The target is tubulin-specific chaperone A from Agaricomycetes.

Target sequence: MSDVASLRKQLKIKTGSAKRLYKEHRLYQKEAEDLKRKLDQHIADNAEEWDIKNTRRMLEESGKMITDSATRLGAVVQEIRDLVVAAEQNPELAEDEELMKARETLEEVSV

Starting nanobody, numbered sequentially rather than by an antibody scheme: EVQLLESGGGEVQPGGSLRLSCAASGFTFSLAYMSWYRQAPGKQREWVSIIDYDGDTEYAESVKGRFTISRDNAKNTLYLQMSSLRAEDTAVYYCARLHAGLYEYYPSEDNLYWGQGTLVTVKP

The two are predicted to dock like this:
Amino acid sequence: MSDVASLRKQLKIKTGSAKRLYKEHRLYQKEAEDLKRKLDQHIADNAEEWDIKNTRRMLEESGKMITDSATRLGAVVQEIRDLVVAAEQNPELAEDEELMKARETLEEVSV
Amino acid sequence: EVQLLESGGGEVQPGGSLRLSCAASGFTFSLAYMSWYRQAPGKQREWVSIIDYDGDTEYAESVKGRFTISRDNAKNTLYLQMSSLRAEDTAVYYCARLHAGLYEYYPSEDNLYWGQGTLVTVKP
Repeated sequence: MSDVASLRKQLKIKTGSAKRLYKEHRLYQKEAEDLKRKLDQHIADNAEEWDIKNTRRMLEESGKMITDSATRLGAVVQEIRDLVVAAEQNPELAEDEELMKARETLEEVSV
Repeated sequence: EVQLLESGGGEVQPGGSLRLSCAASGFTFSLAYMSWYRQAPGKQREWVSIIDYDGDTEYAESVKGRFTISRDNAKNTLYLQMSSLRAEDTAVYYCARLHAGLYEYYPSEDNLYWGQGTLVTVKP
């Protein structure tokens, strides 16, 4: 695979990964908020212990997903930045669709 | 604790069909990216298919048109319908819960959770 084809493929793969990790991160943040409300409601209602324990376990798992997705997103964003720098040095990729998408993704997930 | 339990494996003739199931617990199944992997004897584990929380699917080229991944969020169950089976499909099939972006081109990296696997044998 040529260097141009390899860069283009990597940009596409990593951009897709970043978008999915960002969405996953936001979804688990919302899920954790919902589970915390459910847990507080169970406690206030004196729900059975297994309901409280199960809800707490699911909240803990959502918290792990929040942390893991943020860590993985940071790593992928750095990989994309490095790929963009490499691709910008190649005239054959100057107006490449995947390079443009990668730049847009870096702006979307940055903050 | 997260658990993934595969079932439905067995012996089948070439051209036959099998349906694999994966029962999931300990996490919010409806939000998870779910995947099937397989490992033939002496080979590295390879990606087969993925389904995201919206129901979008992707397949390895070697199984496109023959395998169908699906999910039932009400039952916390992932499925793989396999048809037109060939000898080269013989493998242990694994259910996996993955972060987004770990499908198709990802080598066997740490996924968050793997099942124990179910053996599919396609007789020559």

All structures and binding effects described here were predicted by a model, not measured in experiments.

## Design 1: R97M

Swapping R97 in the binder's CDR3 for methionine was predicted to weaken binding. The arginine had formed a salt bridge with target E61, hydrogen-bonded to target Y28 and rested against target M65. Methionine keeps a long, flexible chain but lacks the charge and the hydrogen-bond donors, which probably explains why the model could not place the variant reliably. The starting nanobody remained the running best.

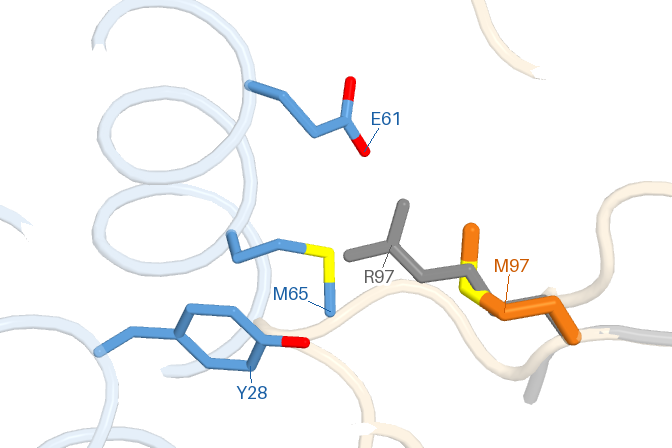
R97M laid onto the earlier pose, with the old side chain gray, the new one orange, and target Y28, E61 and M65 blue. Only one of the repeated predictions is pictured each time, with dashes for its possible hydrogen bonds; the text goes by what most predictions agree on, which may be fewer bonds.

## Design 2: H99P, A100D, Y103G

These three CDR3 swaps made the nanobody less likely to bind, by the model. The binder's H99 side chain and A100 backbone had hydrogen-bonded to target E24, and its Y103 to target R20. Proline restricts the backbone, aspartate brings negative charge near target E24, and glycine removes a side chain altogether. Any of these could have hurt, and no dependable structure emerged to separate them.

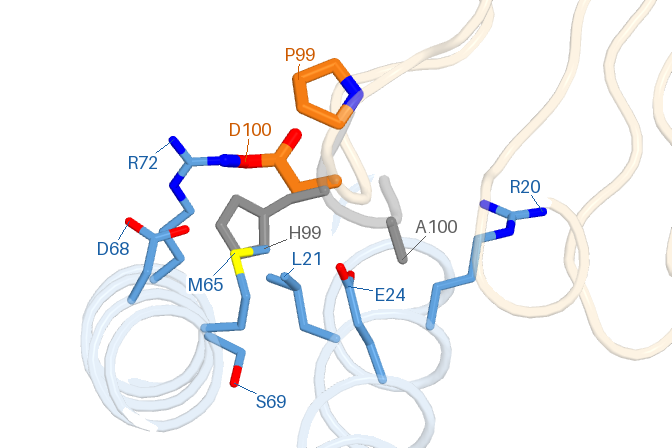
H99P and A100D, with target residues including R20, E24 and R72.

## Design 3: L98F, D110Q

Combining L98F and D110Q in CDR3 was predicted to diminish binding. Binder L98 had made no lasting contact with the target, while binder D110 had reached target R72 through its backbone, which glutamine retains. The variant's placement was uncertain, and the old contacts do not explain the loss.

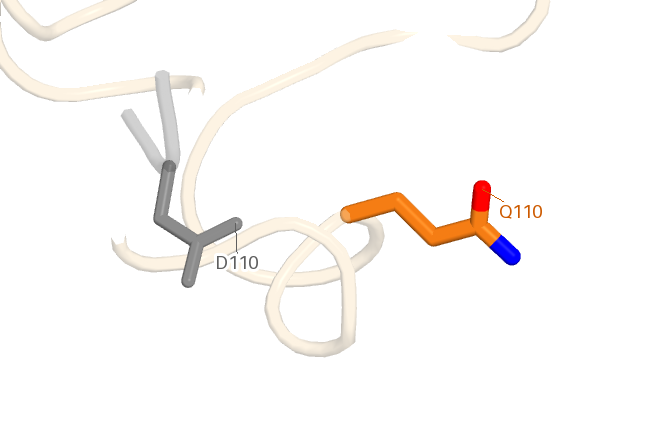
D110Q laid onto the earlier pose, with no target residue near enough to draw.

## Design 4: A100Y

With A100Y alone in CDR3, the modelled interface deteriorated. The alanine had sat against target R20, its backbone hydrogen-bonded to target E24. The model found no convincing arrangement for the variant. A plausible reading is that a loop running this close to a helix has little room for an aromatic ring.

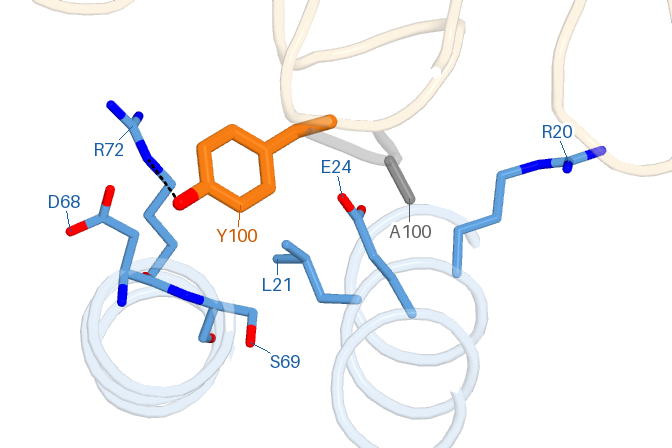
A100Y, with target residues including R20, L21 and E24.

## Design 5: L102A

Trimming CDR3 residue L102 to alanine was predicted to strengthen binding greatly. The leucine had only grazed target R72, whereas the alanine's backbone hydrogen-bonded to target R20. Binder H99 gained a hydrogen bond to target R72, and binder Y103 gained one to target K14. Some packing was given up, between H99 and target M65 and D68, and between binder R97 and target E61.

The smaller side chain may have let the loop settle where its polar groups met better partners. This design became the running best.

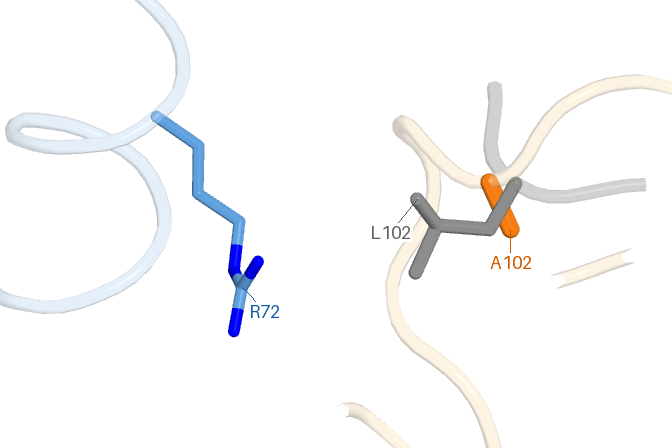
L102A, shown with target R72.

## Design 6: H99A, Y103G, N111V

With these three CDR3 swaps added, the nanobody was predicted to bind far more weakly. Binder A99 still touched target R72 but lacked the histidine's hydrogen bond. Binder Y103 had lain against target I13 and K14, whereas glycine merely brushed target R20. Position 111 made no stable contact either way.

The backbone hydrogen bonds from binder A100 and A102 also disappeared, suggesting that the loop had loosened. A new salt bridge between binder D110 and target R72 did not compensate.

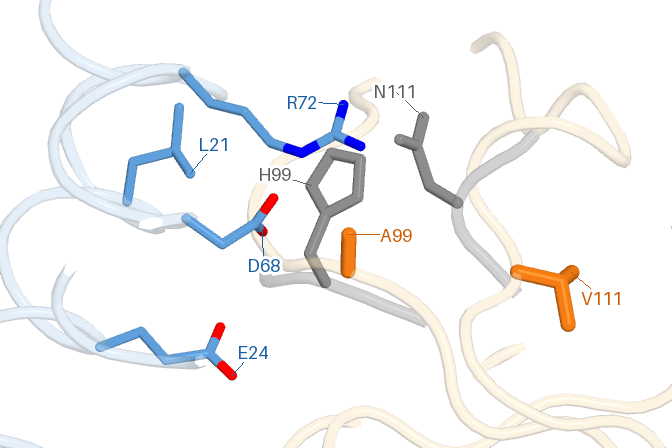
H99A and N111V, with target L21, E24, D68 and R72.

## Design 7: Y33W, Y103M

Pairing Y33W in CDR1 with Y103M in CDR3 made the modelled interface deteriorate sharply. The tryptophan leaned on target R20 as the tyrosine had. The methionine found no consistent partner, so the contacts with target I13 and K14 were lost, and the binder shifted on the target. Neither swap could be blamed separately, and the L102A design stayed the running best.

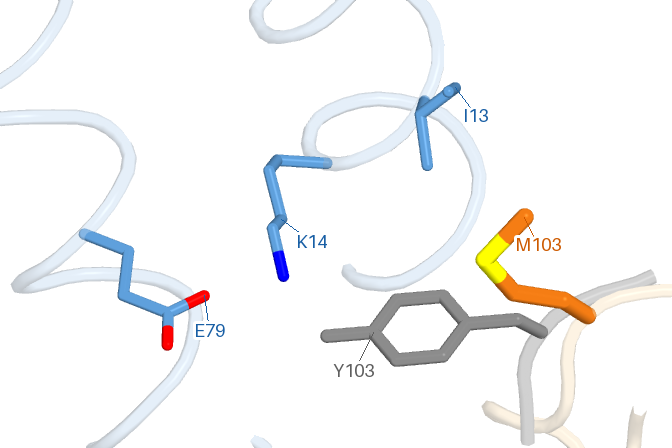
Y103M, with target I13, K14 and E79.

## Design 8: D54N, E104D

D54N in CDR2 together with E104D in CDR3 left the nanobody much less likely to bind, by the model. Binder D54 had formed a salt bridge with target K23, while binder E104 had no regular partner. Asparagine is about the size of aspartate but neutral, making the lost charge the natural suspect. The variant could not be placed reliably, however, and an effect of E104D on its loop remained possible.

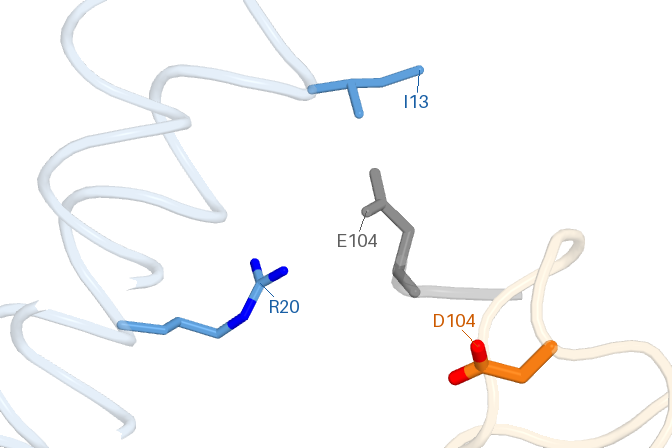
E104D laid onto the earlier pose, with target I13 and R20.

## Design 9: H99L, N111A

The CDR3 swaps H99L and N111A were predicted to diminish binding severely. Binder H99 had both rested against target R72 and hydrogen-bonded to it, whereas binder N111 had no persistent contact. No trustworthy complex emerged. Leucine offers bulk but no side-chain hydrogen bonding, which may account for the loss.

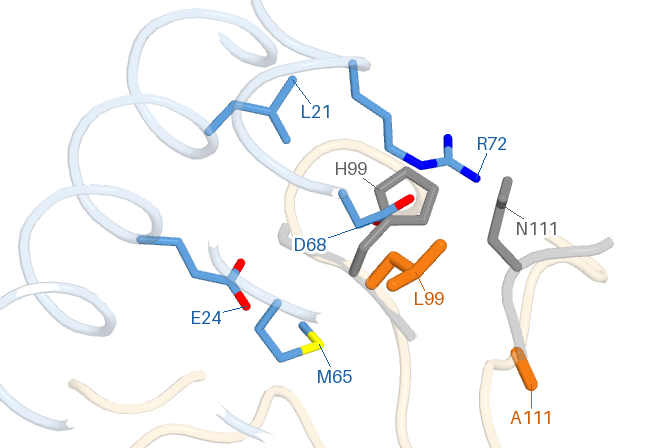
H99L and N111A, with target residues including E24, D68 and R72.

## Design 10: Y33W, P107S, E109S

Y33W in CDR1, now with P107S and E109S in CDR3, was predicted to boost binding. Binder W33 kept the contact with target R20, and positions 107 and 109 had no lasting target contact before or after. The gains appeared at binder Y53, which now hydrogen-bonded to the backbone of target R20 and pressed against target E24.

Tryptophan's broad ring suits an arginine neighbour, and the serines may have altered the loop's flexibility, but no swap can take the credit alone. All three joined L102A in the running best.

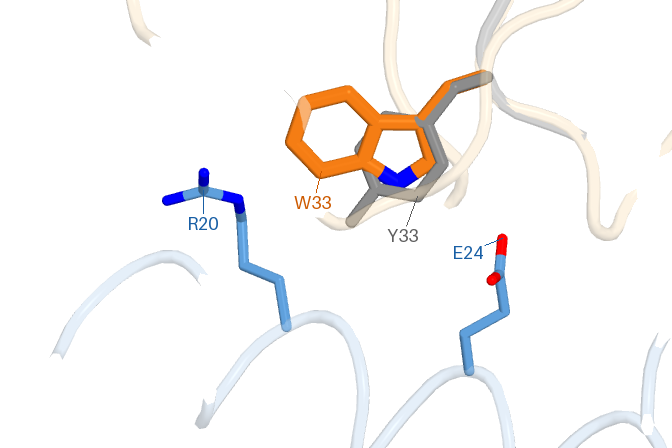
Y33W, with target R20 and E24.

## Design 11: A100F, A102Q, Y103V

The modelled interface deteriorated badly with these three CDR3 swaps. Binder A100 had nestled against target R20 and E24, hydrogen-bonding to them through its backbone. The backbone of binder A102 had also bonded to R20, and binder Y103 had touched target I13. Enlarging both alanines may have kept the loop from approaching the helix, though the variant's structure was too uncertain to show this.

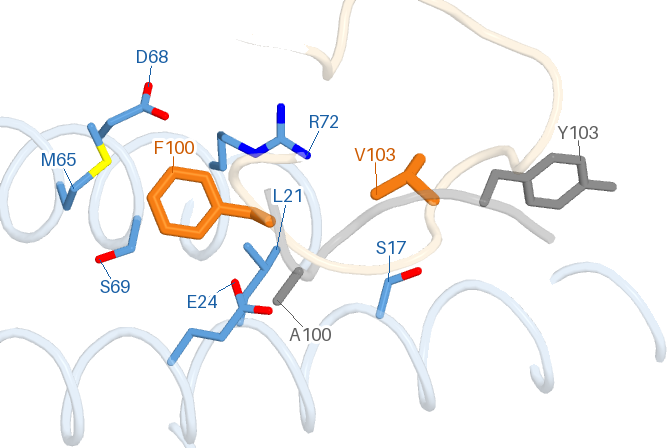
A100F and Y103V, with target residues including S17, L21 and E24.

## Design 12: Y103M, N111V

With Y103M and N111V in CDR3, the nanobody was predicted to bind more tightly. In the running best the tyrosine had reached only target I13, whereas methionine lay along target I13, K14 and S17. Position 111 still made no steady contact.

A flexible, nonpolar chain may follow this helix better than a rigid ring, although an indirect contribution from the valine cannot be excluded. The same methionine had found no partner in design 7, so its fit seemed to depend on the rest of the loop. Both swaps entered the running best.

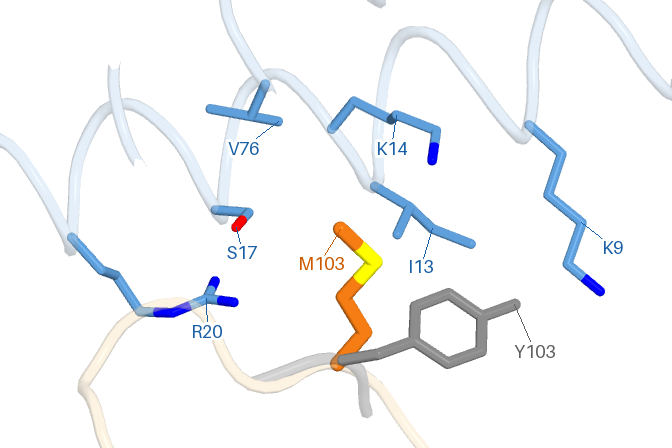
Y103M, with target residues including I13, K14 and S17.

## Design 13: H99A

On its own, H99A in CDR3 was predicted to weaken binding greatly. The histidine's hydrogen bond and close contact with target R72 gave way to glancing contact with target D68 and R72. Binder Y53 and A100 also lost their hydrogen bonds to target R20, while binder Y113 gained contact with target E61. This swap isolated the histidine's importance and suggested that it helped position other parts of the interface.

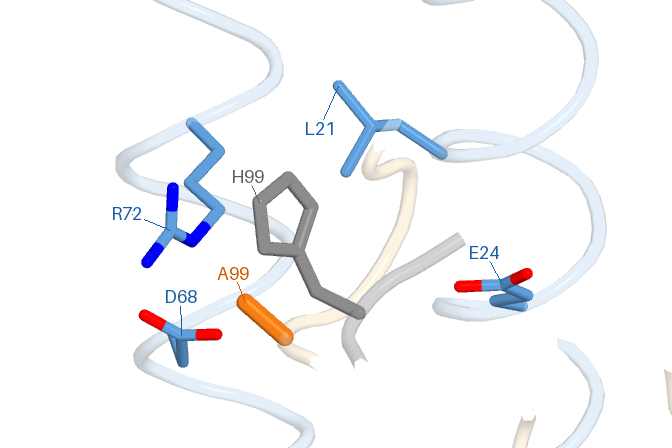
H99A, with target L21, E24, D68 and R72.

## Design 14: H99K, A100N

By the model, the neighbouring CDR3 swaps H99K and A100N made the nanobody far less likely to bind. The lysine put positive charge close to target R72, where histidine had made a hydrogen bond. The loop found new hydrogen bonds, from the K99 backbone to target R20, from N100 to target D68 and from the G101 backbone to target E24. Charge repulsion and the loss of established contacts, including binder Y53 with target R20 and binder R97 with target M65, probably outweighed them.

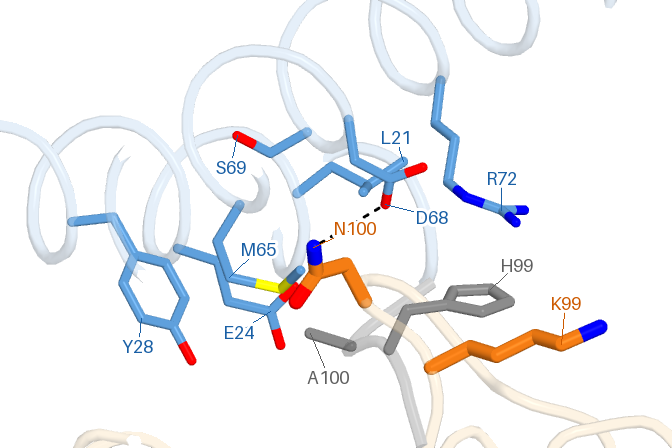
H99K and A100N, with target residues including E24, D68 and R72.

## Design 15: A32W, R97F

A32W in CDR1 plus R97F in CDR3 was predicted to diminish binding drastically. Binder A32 had just skimmed target Y28, so tryptophan may have crowded that spot. Phenylalanine could reproduce neither the arginine's hydrogen bond to target Y28 nor its salt bridge with target E61. As in design 1, a nonpolar residue at 97 came with no reliable binding arrangement.

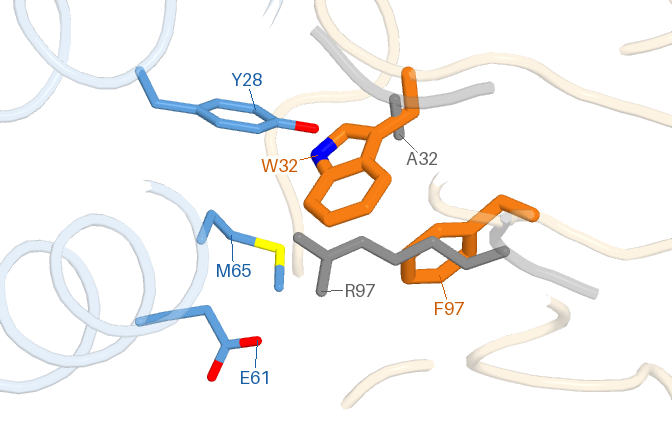
A32W and R97F, with target Y28, E61 and M65.

## Design 16: L31M, D54Q, H99E

Carrying these swaps, one in each CDR, the nanobody was predicted to bind much more weakly. Binder L31 had fitted against target L27, Y28 and E31, binder D54 had paired with target K23, and binder H99 had held target R72. Glutamate might seem a good partner for arginine, but the removal of the charge at 54 and the reshaping at 31 obscured its effect. The model did not settle on a complex.

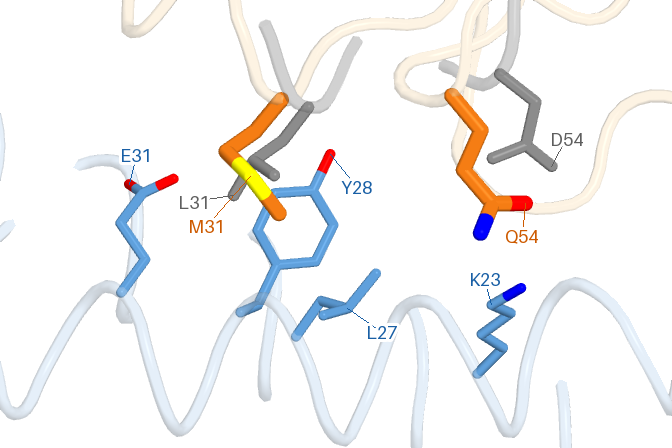
L31M and D54Q, with target K23, L27, Y28 and E31.

## Design 17: L31E

The single CDR1 swap L31E made the modelled interface deteriorate steeply. Leucine had covered target L27 and Y28 and touched the target's own E31. The variant could not be positioned with confidence, but a carboxylate here would probably be costly to bury and be repelled by that glutamate. The running best was unchanged.

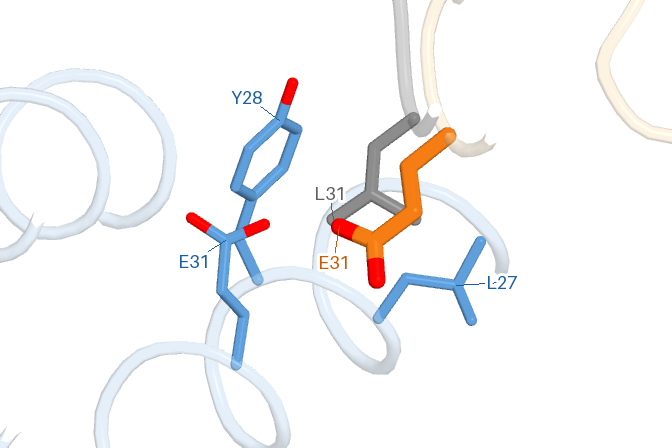
Binder swap L31E, with target L27, Y28 and E31.

## The resulting nanobody

Design 12 was the best overall, carrying Y33W, L102A, Y103M, P107S, E109S and N111V. Its interface was modelled with confidence, and it was predicted to bind far more tightly than the starting nanobody.

Final sequence: EVQLLESGGGEVQPGGSLRLSCAASGFTFSLAWMSWYRQAPGKQREWVSIIDYDGDTEYAESVKGRFTISRDNAKNTLYLQMSSLRAEDTAVYYCARLHAGAMEYYSSSDVLYWGQGTLVTVKP

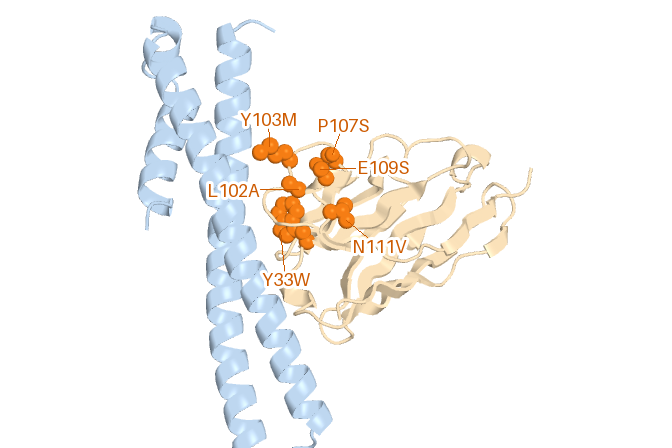
The whole final complex, with the target pale blue, the binder pale orange and the changed side chains as orange spheres.

## What this target wants

The predictions favor a CDR3 that lies close against the target's helices. Small residues at binder positions 100 to 102 appear to let the backbone hydrogen-bond to target S17, R20 and E24, and L102A was the only gain traced to a single swap. Beside them, the model prefers histidine at 99 for target R72, and arginine at 97 for target Y28 and E61.

Elsewhere, the favored binder has a nonpolar leucine at 31 against target L27 and Y28, aromatic rings at 33 and 53 along target R20 to L27, and an aspartate at 54 facing target K23. Methionine at 103 can cover target I13, K14 and S17 in a suitable loop. The evidence at 33, 54 and 103 came only from combined swaps, and 53 was never varied.

The predictions argue against bulk at binder positions 100 and 102, nonpolar replacements for R97 or H99, and like charges beside target E31 or R72.